Design review: a minibinder against an EFG/EF2 domain-containing protein

This site asks a binder to satisfy the polar backbone of a strand and an adjoining loop, accommodate several acidic side chains, and cover a hydrophobic patch where the loop meets a helix. The target is a translation elongation factor EFG/EF2 domain-containing protein, possibly one domain of it, and the binder is a helical design of 74 residues. All structures and binding outcomes here come from computation, not from laboratory measurement.

Target sequence: MRPILTPARPSRERARPPTAARARPDYRGPVQQEPSFPPRPLRDVRAVYARQAGCPADFAEITVDFEPGEPGVAFEVHADLRTRDFLAPEELTAYQQAVALGIREELTALEAAHPVAVAAVLRALGIHEVDSHAGAFRHAGRLAVRRALTLAYGPPPRPKRRRPRLGR

Starting binder: QRYREQLERFARQFGVSERNYRDREERLRELIREYPEELRNIDRFEPEDFNYLFQLLNNGGTPEQLRRYLRRRR

Here is the predicted structure of the unmutated complex.
Amino acid sequence: MRPILTPARPSRERARPPTAARARPDYRGPVQQEPSFPPRPLRDVRAVYARQAGCPADFAEITVDFEPGEPGVAFEVHADLRTRDFLAPEELTAYQQAVALGIREELTALEAAHPVAVAAVLRALGIHEVDSHAGAFRHAGRLAVRRALTLAYGPPPRPKRRRPRLGR
Amino acid sequence: QRYREQLERFARQFGVSERNYRDREERLRELIREYPEELRNIDRFEPEDFNYLFQLLNNGGTPEQLRRYLRRRR
Repeated sequence: MRPILTPARPSRERARPPTAARARPDYRGPVQQEPSFPPRPLRDVRAVYARQAGCPADFAEITVDFEPGEPGVAFEVHADLRTRDFLAPEELTAYQQAVALGIREELTALEAAHPVAVAAVLRALGIHEVDSHAGAFRHAGRLAVRRALTLAYGPPPRPKRRRPRLGR
Repeated sequence: QRYREQLERFARQFGVSERNYRDREERLRELIREYPEELRNIDRFEPEDFNYLFQLLNNGGTPEQLRRYLRRRR
């Protein structure tokens, strides 16, 4: 059995209002640690993976929305998914699945240290010439998450080599 | 509807939300009315066929692209 990109989402409506009668109505945890990723909707996150490995043709471009959602990672393809060029059916399927895989890999790694409650919604795919492949779209999915994290929380800390104390 | 099961499989495989599923179902009905011969075998479509069909719908695809795809699929 192949995992579908997401488990079945709850029915079609937008997120329900919170119900006070849920599992623990009188719970007040001692700490409001941090909101789940994403802390707010992050829309139109564009990621471009372009060429490595000595080939100018490693290209993938995607646009993804990251919406607050139910706990865990859901992946969706937007009803109005845009494609700059018309892809062959097999390529379209493979690239959508590769984007989903790259997004899930990065968010699963994040989930080990930070709460995640997200729907990742693929809005657009772009290829360039004949040299796109599924691996490029998997990289683009990972890049989209990293870009979203930067938008949400700022750039990641860099490994220290020295103490940069300019003006302190 | 003679393609509902196939369309539901598409929605599960590609992560289509419940709201977007109904919109896609409505758009598909309109397309079938416009191109009944090209889509006469829609009950045999696989999820990948719907995925491609919606690419054409969303990006200004032409009836000739649809016909060409369906010829190759046979």

At the start, binder helix 2 lies against target H78 and A79. Helix 3 follows the target from A79 to Q96, including the nonpolar F86, P89 and L92, and helices 1 and 4 add further contacts.

1. The first mutant is V16I/R24Y/L56F, and the predicted call is enhanced binding. In helix 2, Y24 keeps the arginine's hydrogen bond to the target H78 backbone, adds one to the V77 backbone, and extends its packing from A79 to V77 and H78. A flat ring with a hydroxyl plausibly suits this stretch by covering it while satisfying its backbone. Binder I16, in a loop, only grazes the target, as valine does, and F56 in helix 3 takes over the leucine's contact with target F86. Binder S17 and N20 gain hydrogen bonds to target E76, while binder F14 loses its contacts with V77, T93 and Q96. No single change can take the credit, and all three enter the working design.

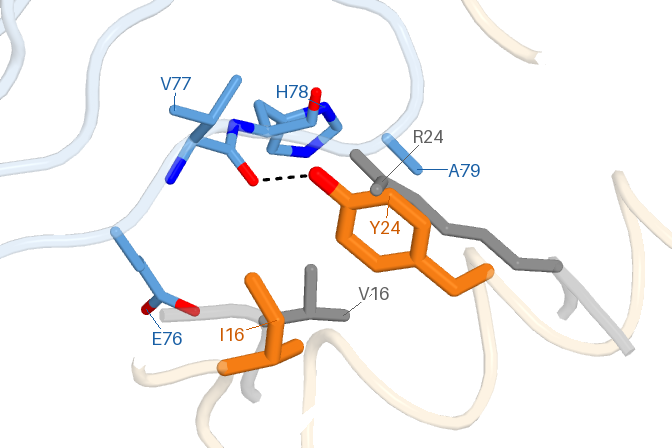
Binder changes R24Y and V16I beside target E76, V77, H78 and A79, with old side chains gray, new ones orange and target residues blue. In every panel, a dashed line is a polar contact in that particular model; the text follows the consensus of the predictions, so the two can differ.

2. For the D23E/P63L mutant, binding is predicted to improve. In helix 2, D23 hardly reaches target H78 and A79, whereas the longer glutamate hydrogen-bonds to H78, although it brings its negative charge near target D80. Binder N20 also gains a bond to the target A79 backbone. Position 63, in helix 4, has no lasting target contact with either residue. The contacts point to E23, but the changes are not separated, and both are carried forward.

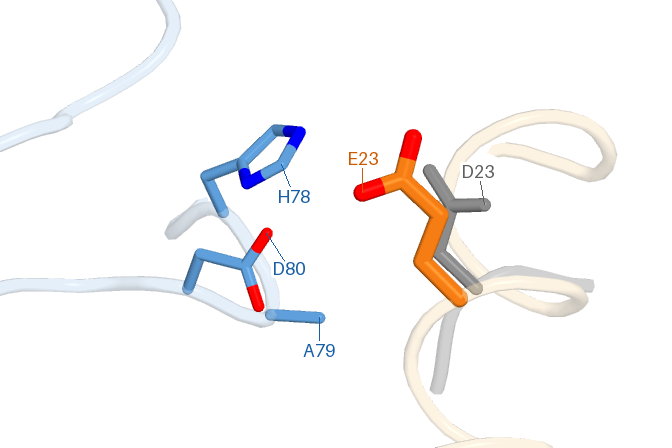
Binder change D23E beside target H78, A79 and D80.

3. The Q55Y mutant is one to drop, with far worse predicted binding. Q55, in helix 3, lies against target F86, L87 and L92 and hydrogen-bonds to the L87 backbone. The mutant cannot be placed reliably on the target, so its contacts are unknown. A slim, flexible amide may fit here more easily than a rigid ring.

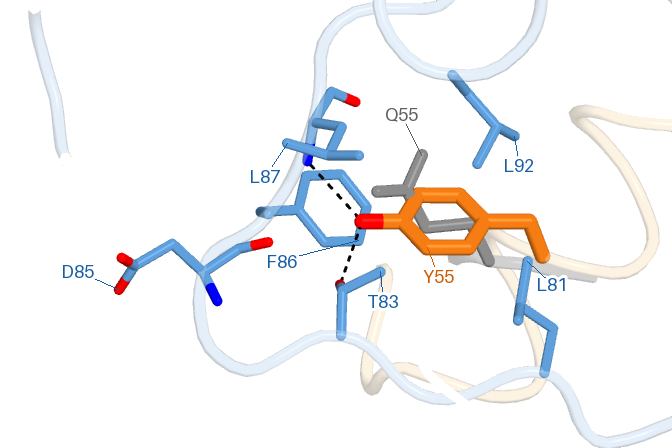
Binder change Q55Y among target T83, F86, L87 and L92.

4. With E23L/Q55M/N59I, modelled binding suffers badly. The changes remove polar groups that bond to the target: binder E23 to H78, Q55 to the L87 backbone, and N59, in helix 3, to both the side chain and backbone of T83. No dependable complex emerges. Leaving those target groups without partners is a plausible cost, but it cannot be divided among the three changes.

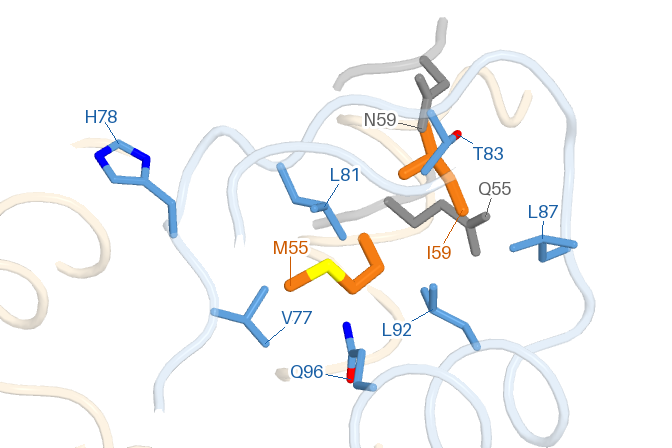
Binder changes Q55M and N59I near target L81, T83, L87 and L92.

5. Following R27A, the binder is expected to hold the target much less tightly. R27, in helix 2, forms a salt bridge with target D80 that alanine cannot make, and the mutant's placement is uncertain. Since this change stands alone, it is good evidence that the arginine matters, probably through that charge pairing.

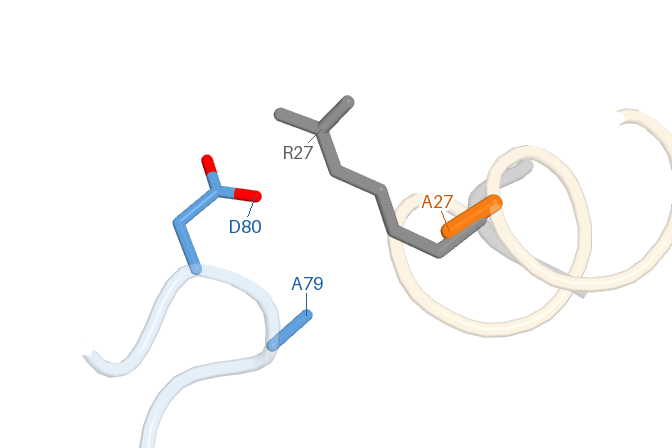
Binder change R27A, laid onto the earlier design's pose, beside target A79 and D80.

6. Introducing R19H/N20K sharply lowers predicted affinity. In helix 2 of the working design, R19 makes a salt bridge with target E67, and N20 hydrogen-bonds to target E76 and the V77 and A79 backbone. The mutant has no trustworthy bound structure. Histidine is shorter than arginine and mostly neutral, and lysine cannot both donate and accept hydrogen bonds as an amide does, so either change could be responsible.

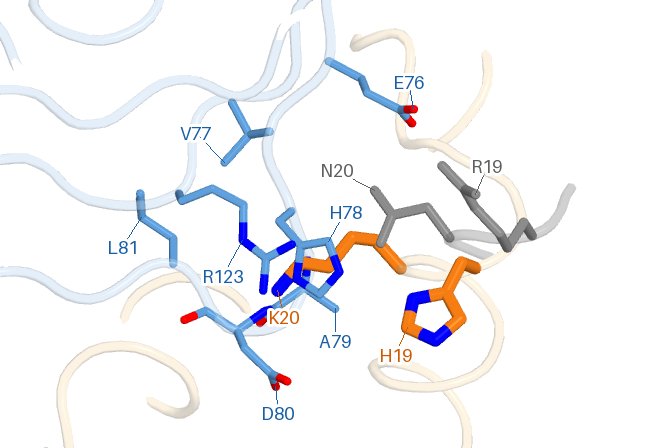
Binder changes N20K and R19H, laid onto the earlier design's pose, near target E76, V77, H78 and A79.

7. Next is N20M/E23R/N58E, and the predicted call is greatly reduced binding. Methionine cannot reproduce the hydrogen bonds of binder N20, and arginine replaces the glutamate bonded to target H78. N58, in helix 3, bonds to the target A79 and L81 backbone and rests against D80, where a glutamate could be repelled. These explanations remain inferences, because the mutant finds no convincing position on the target.

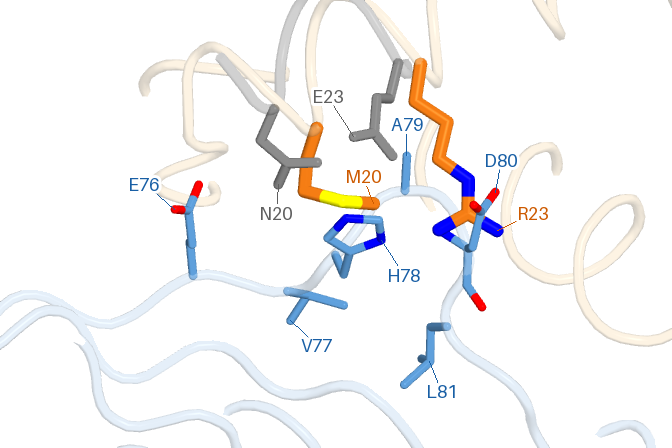
Binder changes N20M and E23R, laid onto the earlier design's pose, along target E76 to L81.

8. For the Y24N/Q55F mutant, computed binding deteriorates severely. Asparagine probably lacks the reach and surface that Y24 offers target V77, H78 and A79. Phenylalanine at binder position 55 has no polar group to continue the bond to the target L87 backbone. The bound arrangement is unresolved, and either loss may contribute.

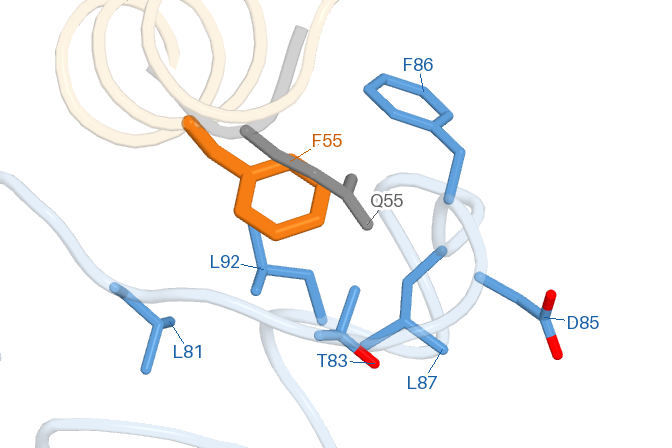
Binder change Q55F among target T83, F86, L87 and L92.

9. The E23I mutant is a keeper, predicted to bind better. Isoleucine gives up the hydrogen bond to target H78 and instead sits against H78 and A79. It also removes the negative charge near target D80. Nonpolar contact and relief from repulsion together seem to outweigh the lost bond, and I23 joins the working design.

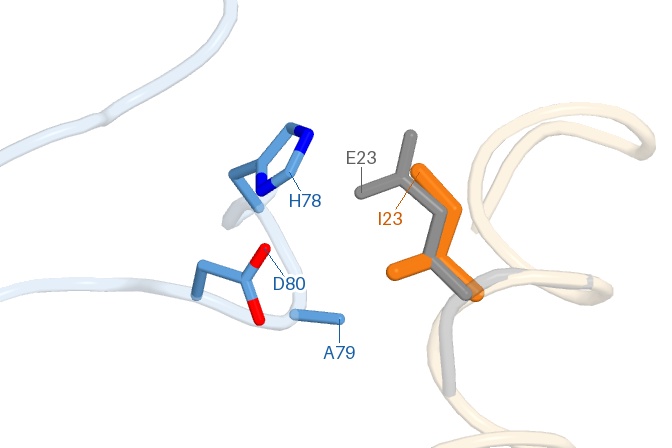
Binder change E23I beside target H78, A79 and D80.

10. With R9E/R29E/Q55Y, predicted binding suffers heavily. Binder positions 9 and 29, in helices 1 and 2, make no sustained target contact before or after. Q55 in the working design now also bonds to target T83. Y55 retains the glutamine's contacts and adds packing against T83 and a bond to the target D85 backbone, while binder N59 gains one to the L81 backbone. However, binder N20 loses its hold on target V77, H78 and A79, so fitting the ring may come at the expense of helix 2.

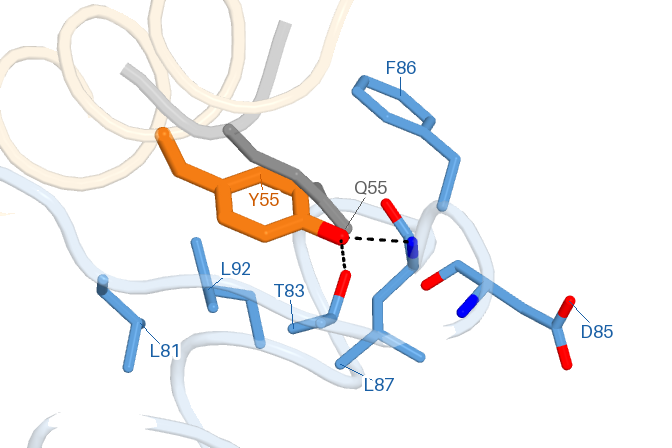
Binder change Q55Y with target T83, D85, F86, L87 and L92.

11. Following E26R/N41D/Q55Y, the binder is expected to bind far less tightly. Neither binder position 26, in helix 2, nor 41, in a loop, steadily engages the target in either form. Y55 and N59 make the same gains as in the previous mutant, while N20 loses its packing against target E76 and H78 and its bond to the V77 backbone. The shared tyrosine is the likeliest cause.

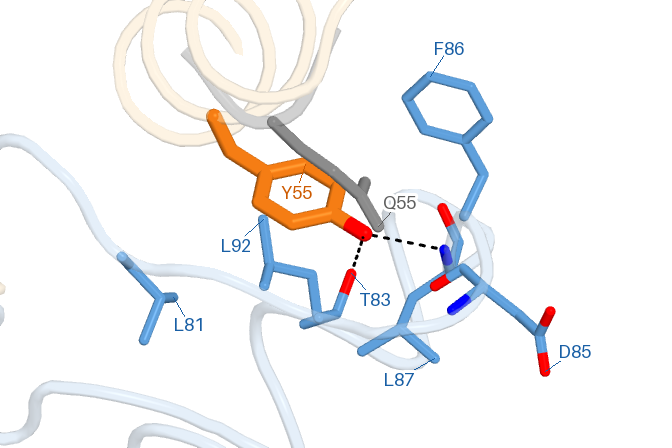
Binder change Q55Y near target L81, T83, D85 and L87.

12. Introducing L31F/Q55Y greatly lowers modelled affinity. Binder position 31, in helix 2, has no stable target contact with either side chain. Y55 again reaches the target D85 backbone, and N59 the L81 backbone. This time the losses fall in binder helix 3: the hydrogen bonds from N51 to target T93, N58 to the L81 backbone, and N59 to T83. Disturbance of binder N20 therefore cannot be the whole explanation for the tyrosine mutants.

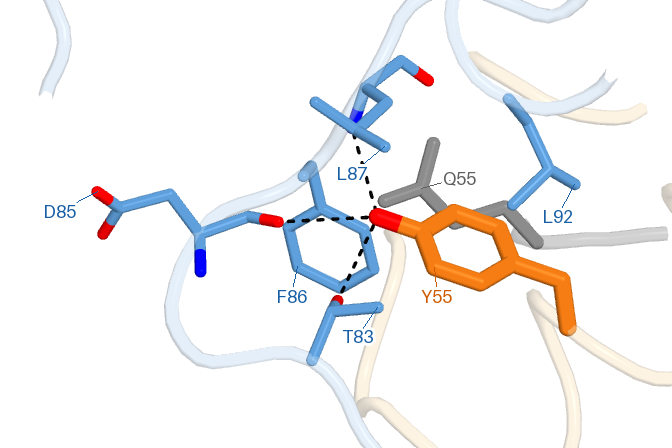
Binder change Q55Y beside target T83, D85, F86 and L92.

13. For I23E/L31F/Q55Y, the predicted call is much weaker binding. The binder shifts on the target, and E23 loses the isoleucine's packing on target H78 and A79 without recovering its earlier hydrogen bond. F31 remains unengaged, and Y55 bonds to target T83 and the L87 backbone but no longer packs against L87. Binder Y24 and N59 gain bonds to the target backbone, while N20 loses contact with V77, H78 and A79. Both the reversion and the tyrosine may contribute.

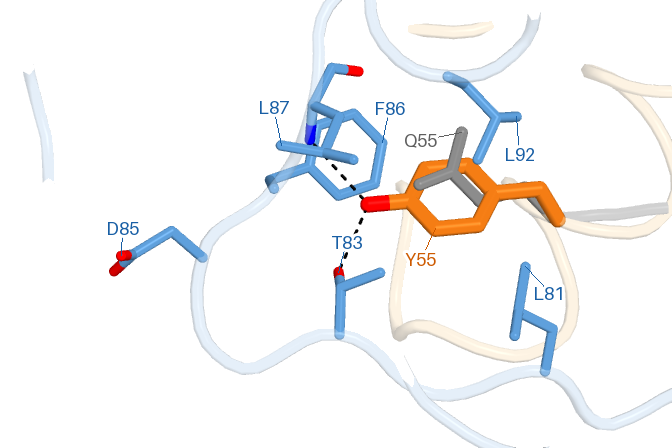
Binder change Q55Y, with the old binder laid onto the new pose, among target T83, F86, L87 and L92.

14. For the Q55Y/F56V mutant, predicted binding deteriorates steeply. Binder Q55 and F56 both lie against target F86, and the smaller valine might be expected to leave room for tyrosine. No rescue appears, and the complex is too uncertain for its contacts to be read.

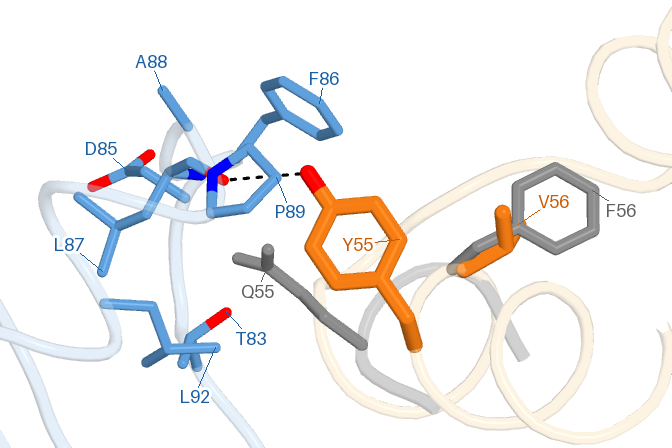
Binder changes Q55Y and F56V near target F86, L87, P89 and L92.

15. Q55Y alone, now on the working design containing I23, is dropped for far worse predicted binding. The tyrosine keeps the glutamine's contacts and adds the bond to the target D85 backbone, and binder N59 gains its bond to L81. Binder N20 again lets go of target V77, H78 and A79. This change is thus sufficient for a large loss, perhaps because its bulk unsettles the rest of the interface.

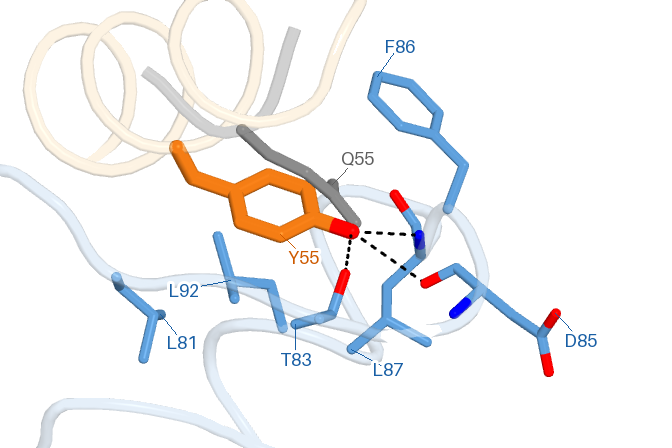
Binder change Q55Y with target L81, T83, D85, F86, L87 and L92.

The best design is mutant 9, which carries V16I/D23I/R24Y/L56F/P63L relative to the start. It is predicted to bind far better than the starting binder, and its interface is modelled with confidence.

Final binder: QRYREQLERFARQFGISERNYRIYEERLRELIREYPEELRNIDRFEPEDFNYLFQFLNNGGTLEQLRRYLRRRR

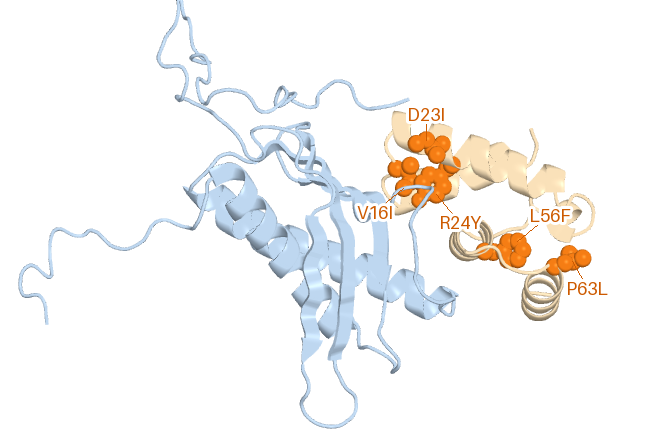
The whole final complex, with the target pale blue, the binder pale orange and side chains that differ from the start as orange spheres.

Along the target strand and the start of the loop, the predictions favor a small amide at binder position 20, a nonpolar side chain at 23 against target H78 and A79, and a tyrosine at 24 that both packs and bonds to backbone. The target's acids each have a partner: binder R27 for D80, R19 for E67, and S17 and N20 for E76. Of these choices, only I23 and R27 are supported by single changes.

Further along the loop, the predictions favor keeping the amides of binder Q55, N58 and N59, which all bond to target backbone, with the clearest evidence for Q55. Around them, binder F56 and Q65 cover target F86, Y52 and Y69 cover P89, and N51 bonds to T93 and Q96, though none is tested alone. The predictions argue against an aromatic ring at binder position 55, an acid close to target D80, the loss of R27, and combinations that strip out backbone-binding amides. Extra contacts at one position are worth pursuing only if the rest of the modelled interface stays intact.